Q: The target is a DUF3039 domain-containing protein from Actinomycetes, and the binder is a nanobody, numbered sequentially rather than by an antibody scheme.

Target: MEHELRAEYADGSSPDDIDPAVKTWHVVREGDGLTGMCGHELDPGAAVRSVDLWGTGKVPICHSCGALYLRESP

Starting nanobody: QLQLVESGGGLVQAGGSLRLSCTASGSTVFAGWFRQGPGKEREFVASIYEDGDDTYYVDSVKGRFTISRDNAKNTLYLQMNSLKSEDTAVYYCAAIASGTTKVQGHWGKGTRVTVSS

How does the starting design sit?

A: It lies against a mostly helical patch. Every structure and outcome here is a computer prediction of binding, not a measurement.

Binder F30 nestles among target W54, H63, G66 and L70. Target H63 also forms hydrogen bonds with binder S47 and D54 and is flanked by binder Y49 and Y56. Binder F34, F44, I96 and W107 between them cover target W54, A67 and L70. Binder V29 rests on target G57, while the backbones of binder R42, G99 and V103 bond to target R71, G55 and D52, respectively.

Q: With that design as the incumbent, the one to beat, what does the binder mutation F30K do?

A: Predicted affinity is far lower. The phenylalanine sits against target W54, H63, G66 and L70, whereas the lysine variant cannot be placed reliably. The likely cost is putting a flexible, charged chain into a largely nonpolar hollow.

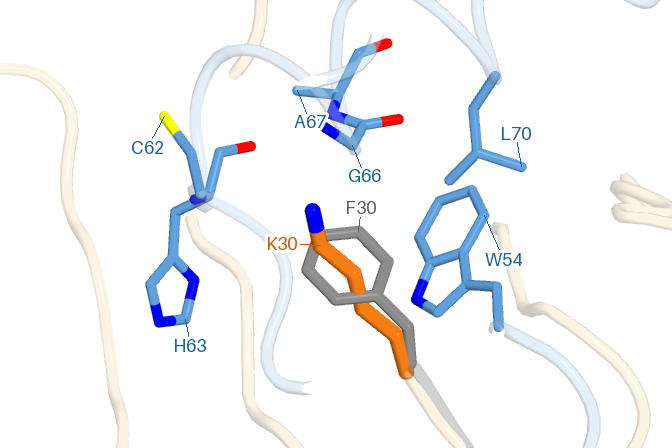
F30K is overlaid on the earlier pose, with the old side chain gray, the new one orange and target residues, including W54, H63 and L70, blue. Only one of the repeated predictions is pictured each time, with dashes for its possible hydrogen bonds; a bond that most other predictions lack is treated as absent in the text.

Q: What about A97P together with V103A?

A: Predicted affinity is essentially unchanged, so neither is kept. Proline at 97 only grazes target G55, as alanine does. Shortening 103 gives up packing against target D52, but keeps the backbone bond to it and the contact with target W54, and adds a backbone bond to target Y69. Backbone bonds need no particular side chain, which may explain the tolerance.

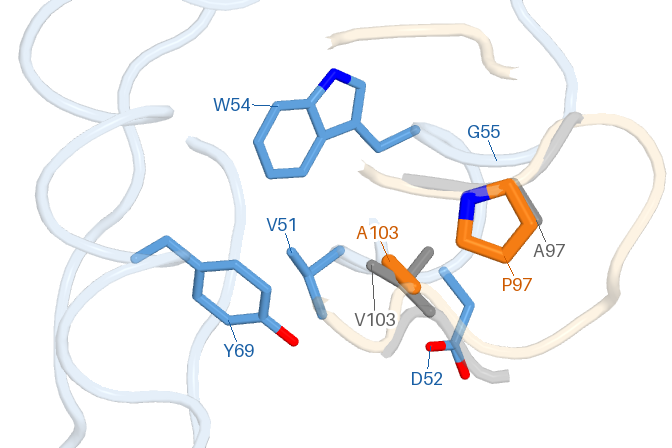
V103A and A97P are shown with target D52, W54, G55 and Y69.

Q: And if V103A is paired with binder D51S?

A: The predicted effect is neutral, and the incumbent stays. Binder position 51 makes no lasting contact with either side chain. A103 again bonds through its backbone to target D52 and Y69, here lying against V51, W54 and Y69. The valine appears dispensable.

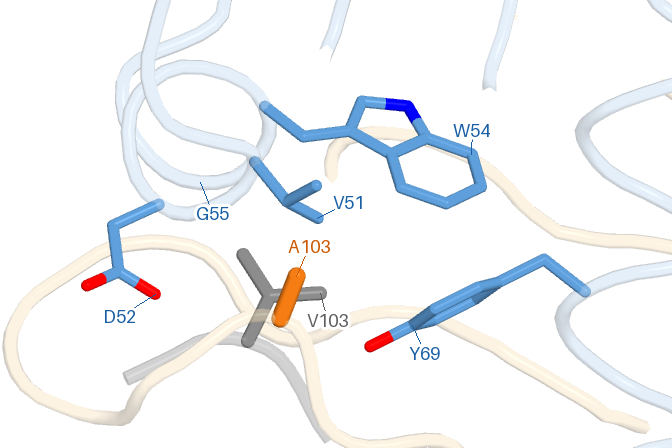
V103A is shown with target V51, D52, W54 and Y69.

Q: How does T101S fare?

A: It is about as good a predicted binder and is not adopted. Threonine and serine both just brush target D52, so the missing methyl group probably has little to do.

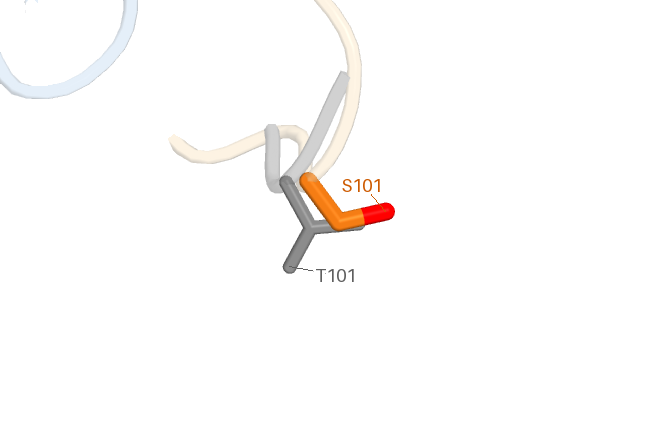
T101S is shown with no target residue near enough to draw.

Q: What comes of combining S47F and G99E?

A: The pair gives a predicted loss and is dropped. In the incumbent, S47 hydrogen-bonds to target H63, and G99 pairs backbone to backbone with target G55. The variant has no dependable pose. Phenylalanine removes a hydroxyl and adds bulk, while glutamate may restrict a loop shape that glycine allows, but this round cannot separate their effects.

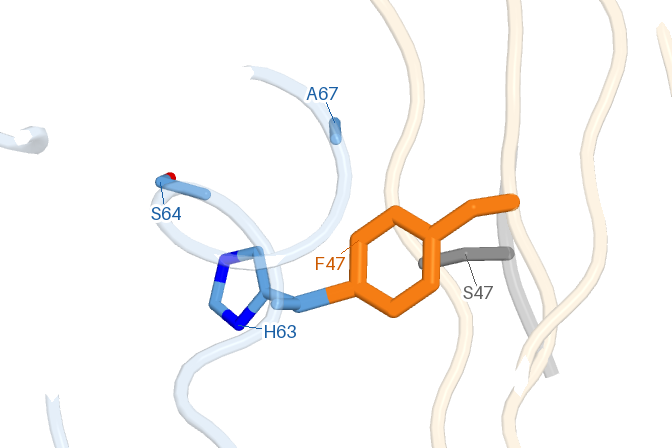
S47F is shown with target H63, S64 and A67.

Q: What comes of V29I with I96V?

A: Predicted affinity is higher, and this becomes the incumbent. Residue 29, now a carbon larger, moves from target G57 to W54 and G55. Residue 96, a carbon smaller, still meets target W54 and L70. Binder T100 also settles against target G55 and forms a backbone bond with it. The pair may fit better around the target's tryptophan, though neither mutation can be credited alone.

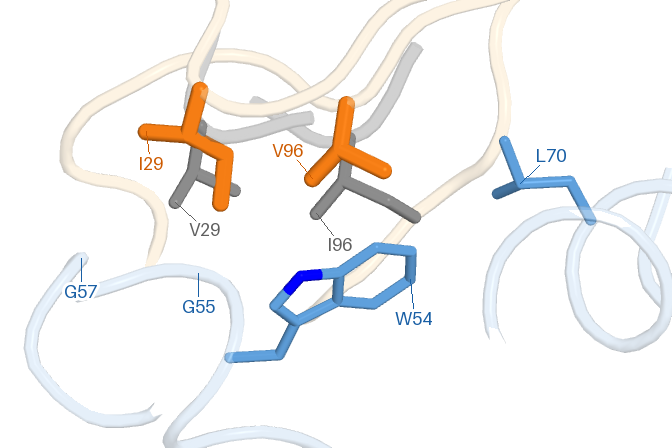
V29I and I96V are shown with target W54, G55, G57 and L70.

Q: On that background, what does binder D54I do?

A: It brings a large predicted loss and is discarded. The aspartate touches target H63 and hydrogen-bonds to it, while with isoleucine no convincing binding arrangement emerges. A hydrocarbon side chain cannot make that bond, which plausibly contributes.

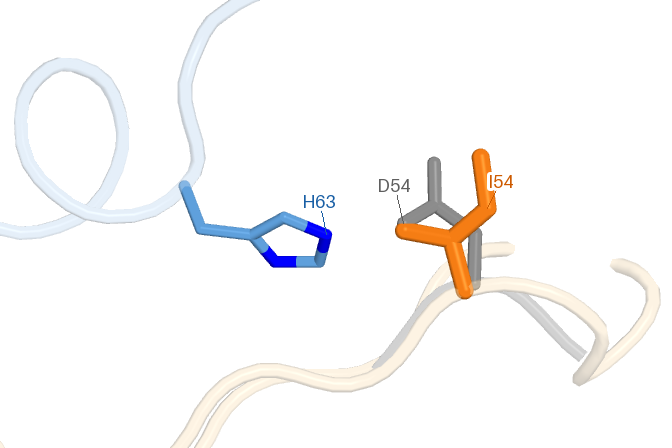
Binder D54I is overlaid on the earlier pose beside target H63.

Q: And Q104E?

A: Predicted affinity stays level, so the glutamine remains. Neither residue holds a contact with the target, and the added charge seems to go unnoticed.

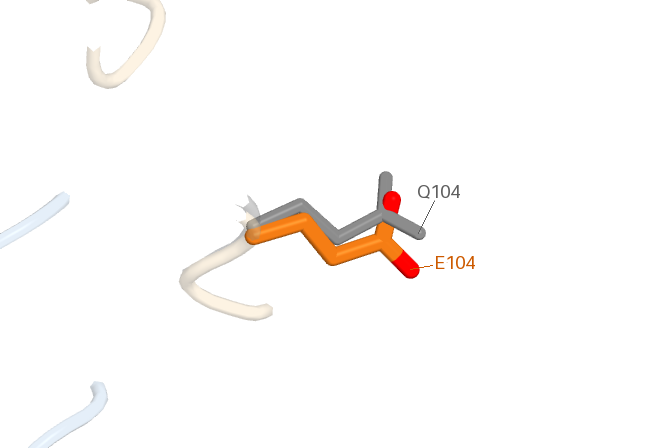
Q104E is shown without target residues, as none lies close enough.

Q: What happens with S47Y?

A: The variant is expected to be a much weaker binder and is set aside. Serine bonds to target H63, but tyrosine leaves the pose uncertain despite also carrying a hydroxyl. That suggests there is room only for a small residue, which also fits the round containing S47F.

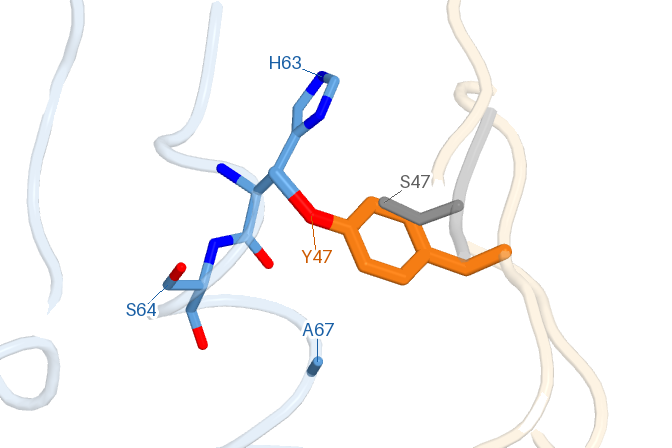
S47Y is shown with target H63, S64 and A67.

Q: How about V96H together with V103M?

A: This is a poorer predicted binder, so the incumbent holds. Histidine at 96 keeps target W54 but trades L70 for G55. Methionine at 103 keeps target Y69 and reaches S73, but leaves W54 and D52, including the backbone bond.

Elsewhere, binder I29, F30 and G105 gain contacts with target T56, A67 and S73, respectively, while binder Y49 stops packing against target W54 and binder T100 lets go of target G55. The larger side chains may shift the interface, but their separate effects are unknown.

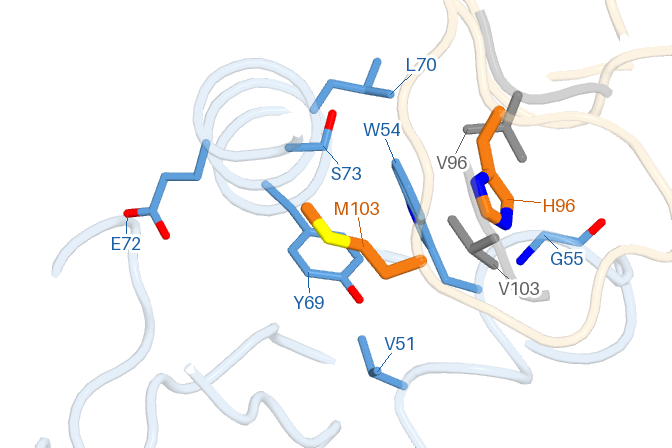
V103M and V96H are shown with target W54, G55, Y69, L70 and S73.

Q: What does K102R do?

A: There is no appreciable predicted change, and lysine stays. Both long, positive side chains merely skim target D52. Binder T100 loses its bond and packing with target G55, which suggests those contacts are not essential.

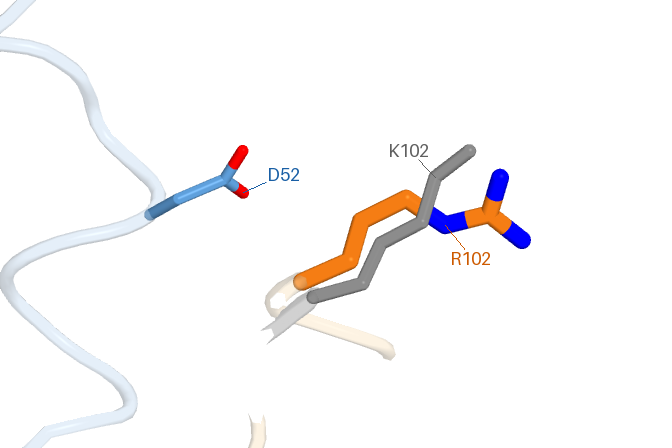
K102R is shown with target D52.

Q: And V103N?

A: The predicted effect is positive, and the mutation joins V29I and I96V in the incumbent. The contacts do not explain why. Valine lies against target D52, W54 and Y69, with a backbone bond to D52, whereas asparagine only grazes D52 and Y69. Binder Y49 also loses its packing against target W54, and binder T100 its contacts with target G55.

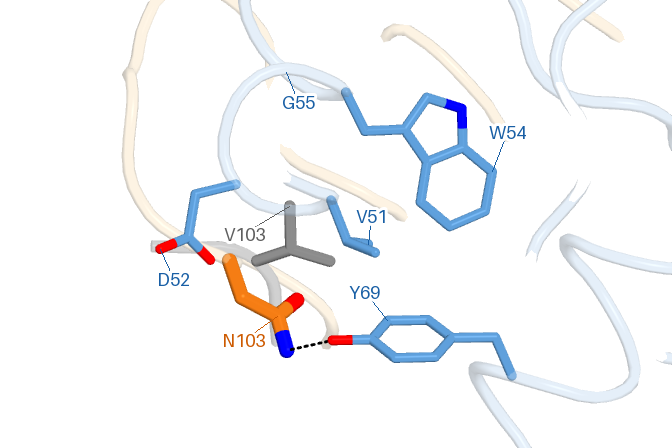
V103N is shown with target V51, D52, W54 and Y69.

Q: How does F30Y compare with that design?

A: It is a far poorer predicted binder, so phenylalanine stays. The snug seat among target W54, H63, G66 and L70 gives way to a pose that cannot be trusted. Tyrosine adds only a hydroxyl, so, taken with F30K, this suggests a tight site that resists polar groups.

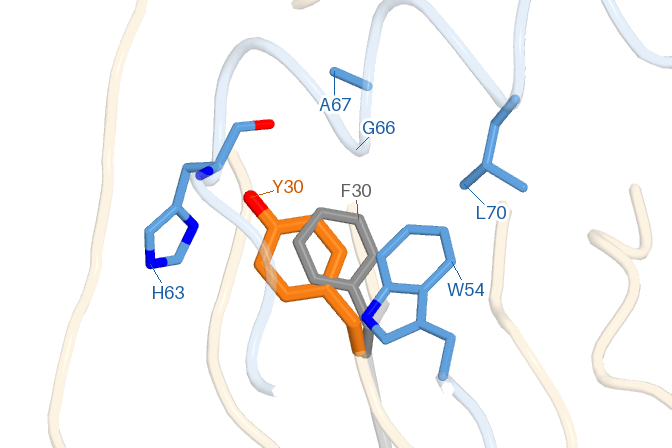
F30Y is overlaid on the earlier pose among target W54, H63, G66 and L70.

Q: What about I29L with Y49M?

A: Predicted affinity is much lower, and neither is carried forward. Residue 29 moves from target G57 to G55 and T56. Methionine at 49 still touches target I61 and H63, but lacks the tyrosine's hydrogen bonds to target W54 and the I61 backbone. The backbone bond with target G55 also passes from binder G99 to F30. Losing the tyrosine's bonds is a plausible cause, though the leucine may share responsibility.

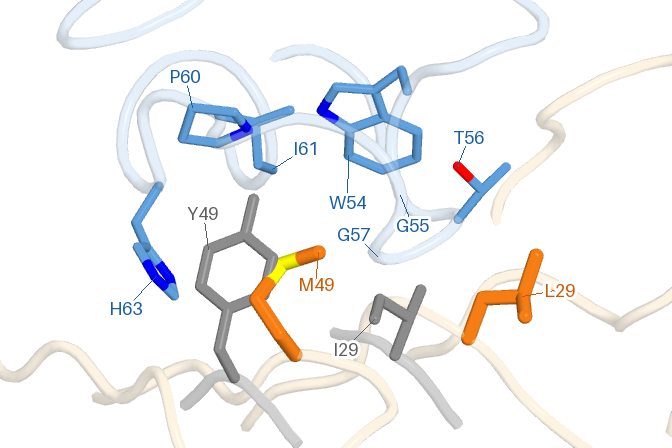
Y49M and I29L are shown with target W54, G55, T56, G57, I61 and H63.

Q: What happens with binder D54E?

A: The predicted effect is strongly negative, and aspartate is retained. It bonds to target H63, whereas the glutamate variant finds no reliable placement. Glutamate keeps the charge but is a carbon longer. Considered alongside D54I, this implies that the site needs both the polar group and the short reach.

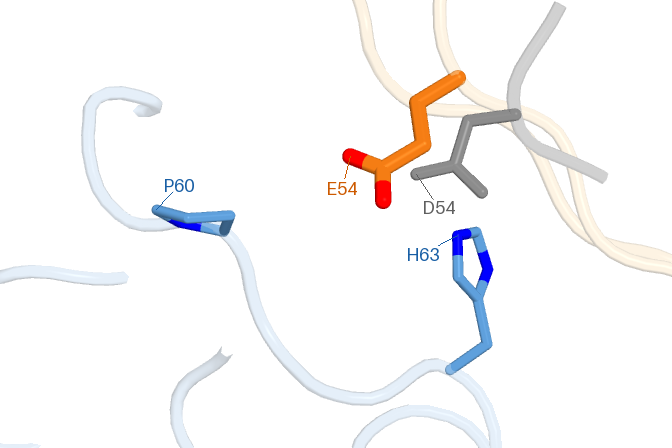
Binder D54E is shown with target P60 and H63.

Q: And K102N?

A: It is expected to be a stronger binder and becomes the incumbent. Where lysine hardly reaches target D52, N102 forms backbone-to-backbone bonds with target D52 and G55. Binder T101 now leans on target D52, and binder N103 meets target V51 and hydrogen-bonds to D52. Since the new bonds at 102 use the backbone, asparagine probably permits a closer loop shape than lysine or arginine does.

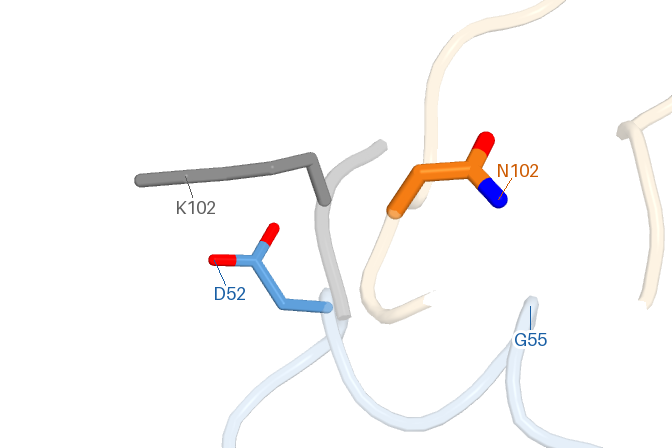
K102N is shown with target D52 and G55.

Q: Which design comes out best overall?

A: The one carrying V29I, I96V, K102N and V103N. It is a far better predicted binder than the start, with a confidently modelled interface.

Final nanobody: QLQLVESGGGLVQAGGSLRLSCTASGSTIFAGWFRQGPGKEREFVASIYEDGDDTYYVDSVKGRFTISRDNAKNTLYLQMNSLKSEDTAVYYCAAVASGTTNNQGHWGKGTRVTVSS

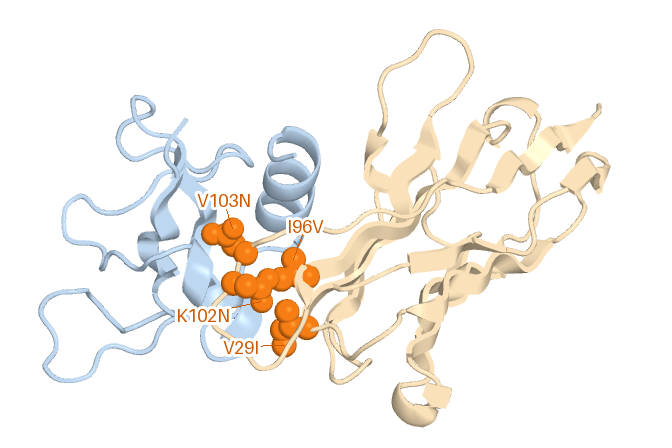
The final complex is shown with the target pale blue, the binder pale orange and the side chains from V29I, I96V, K102N and V103N as orange spheres.

Q: So what does this target want from a binder?

A: The predictions favor a precise fit around target H63 and the nonpolar surface beside it. On the binder, that means phenylalanine at 30, a small serine at 47 and a short aspartate at 54. Tyrosine at 49 probably matters too, bonding to target W54 and I61, although it changes only in a paired mutation. Binder Y56 flanks target H63, binder F34, F44 and W107 cover target A67 and L70, and binder R42 bonds to target R71, but no round tests these.

The predicted gains come around target D52, W54 and G55. They favor branched nonpolar residues at binder 29 and 96, specifically isoleucine and valine as a pair, and asparagines at 102 and 103, in a loop that hydrogen-bonds largely through its backbone. The mutations tried at binder 51, 97, 101 and 104 appear to matter little.

The predictions argue against charge or a hydroxyl at binder 30, a bulky ring at 47, and a longer or nonpolar residue at 54, as well as the pairs V96H with V103M and I29L with Y49M. Near target H63, even an extra oxygen or carbon can bring a large predicted loss.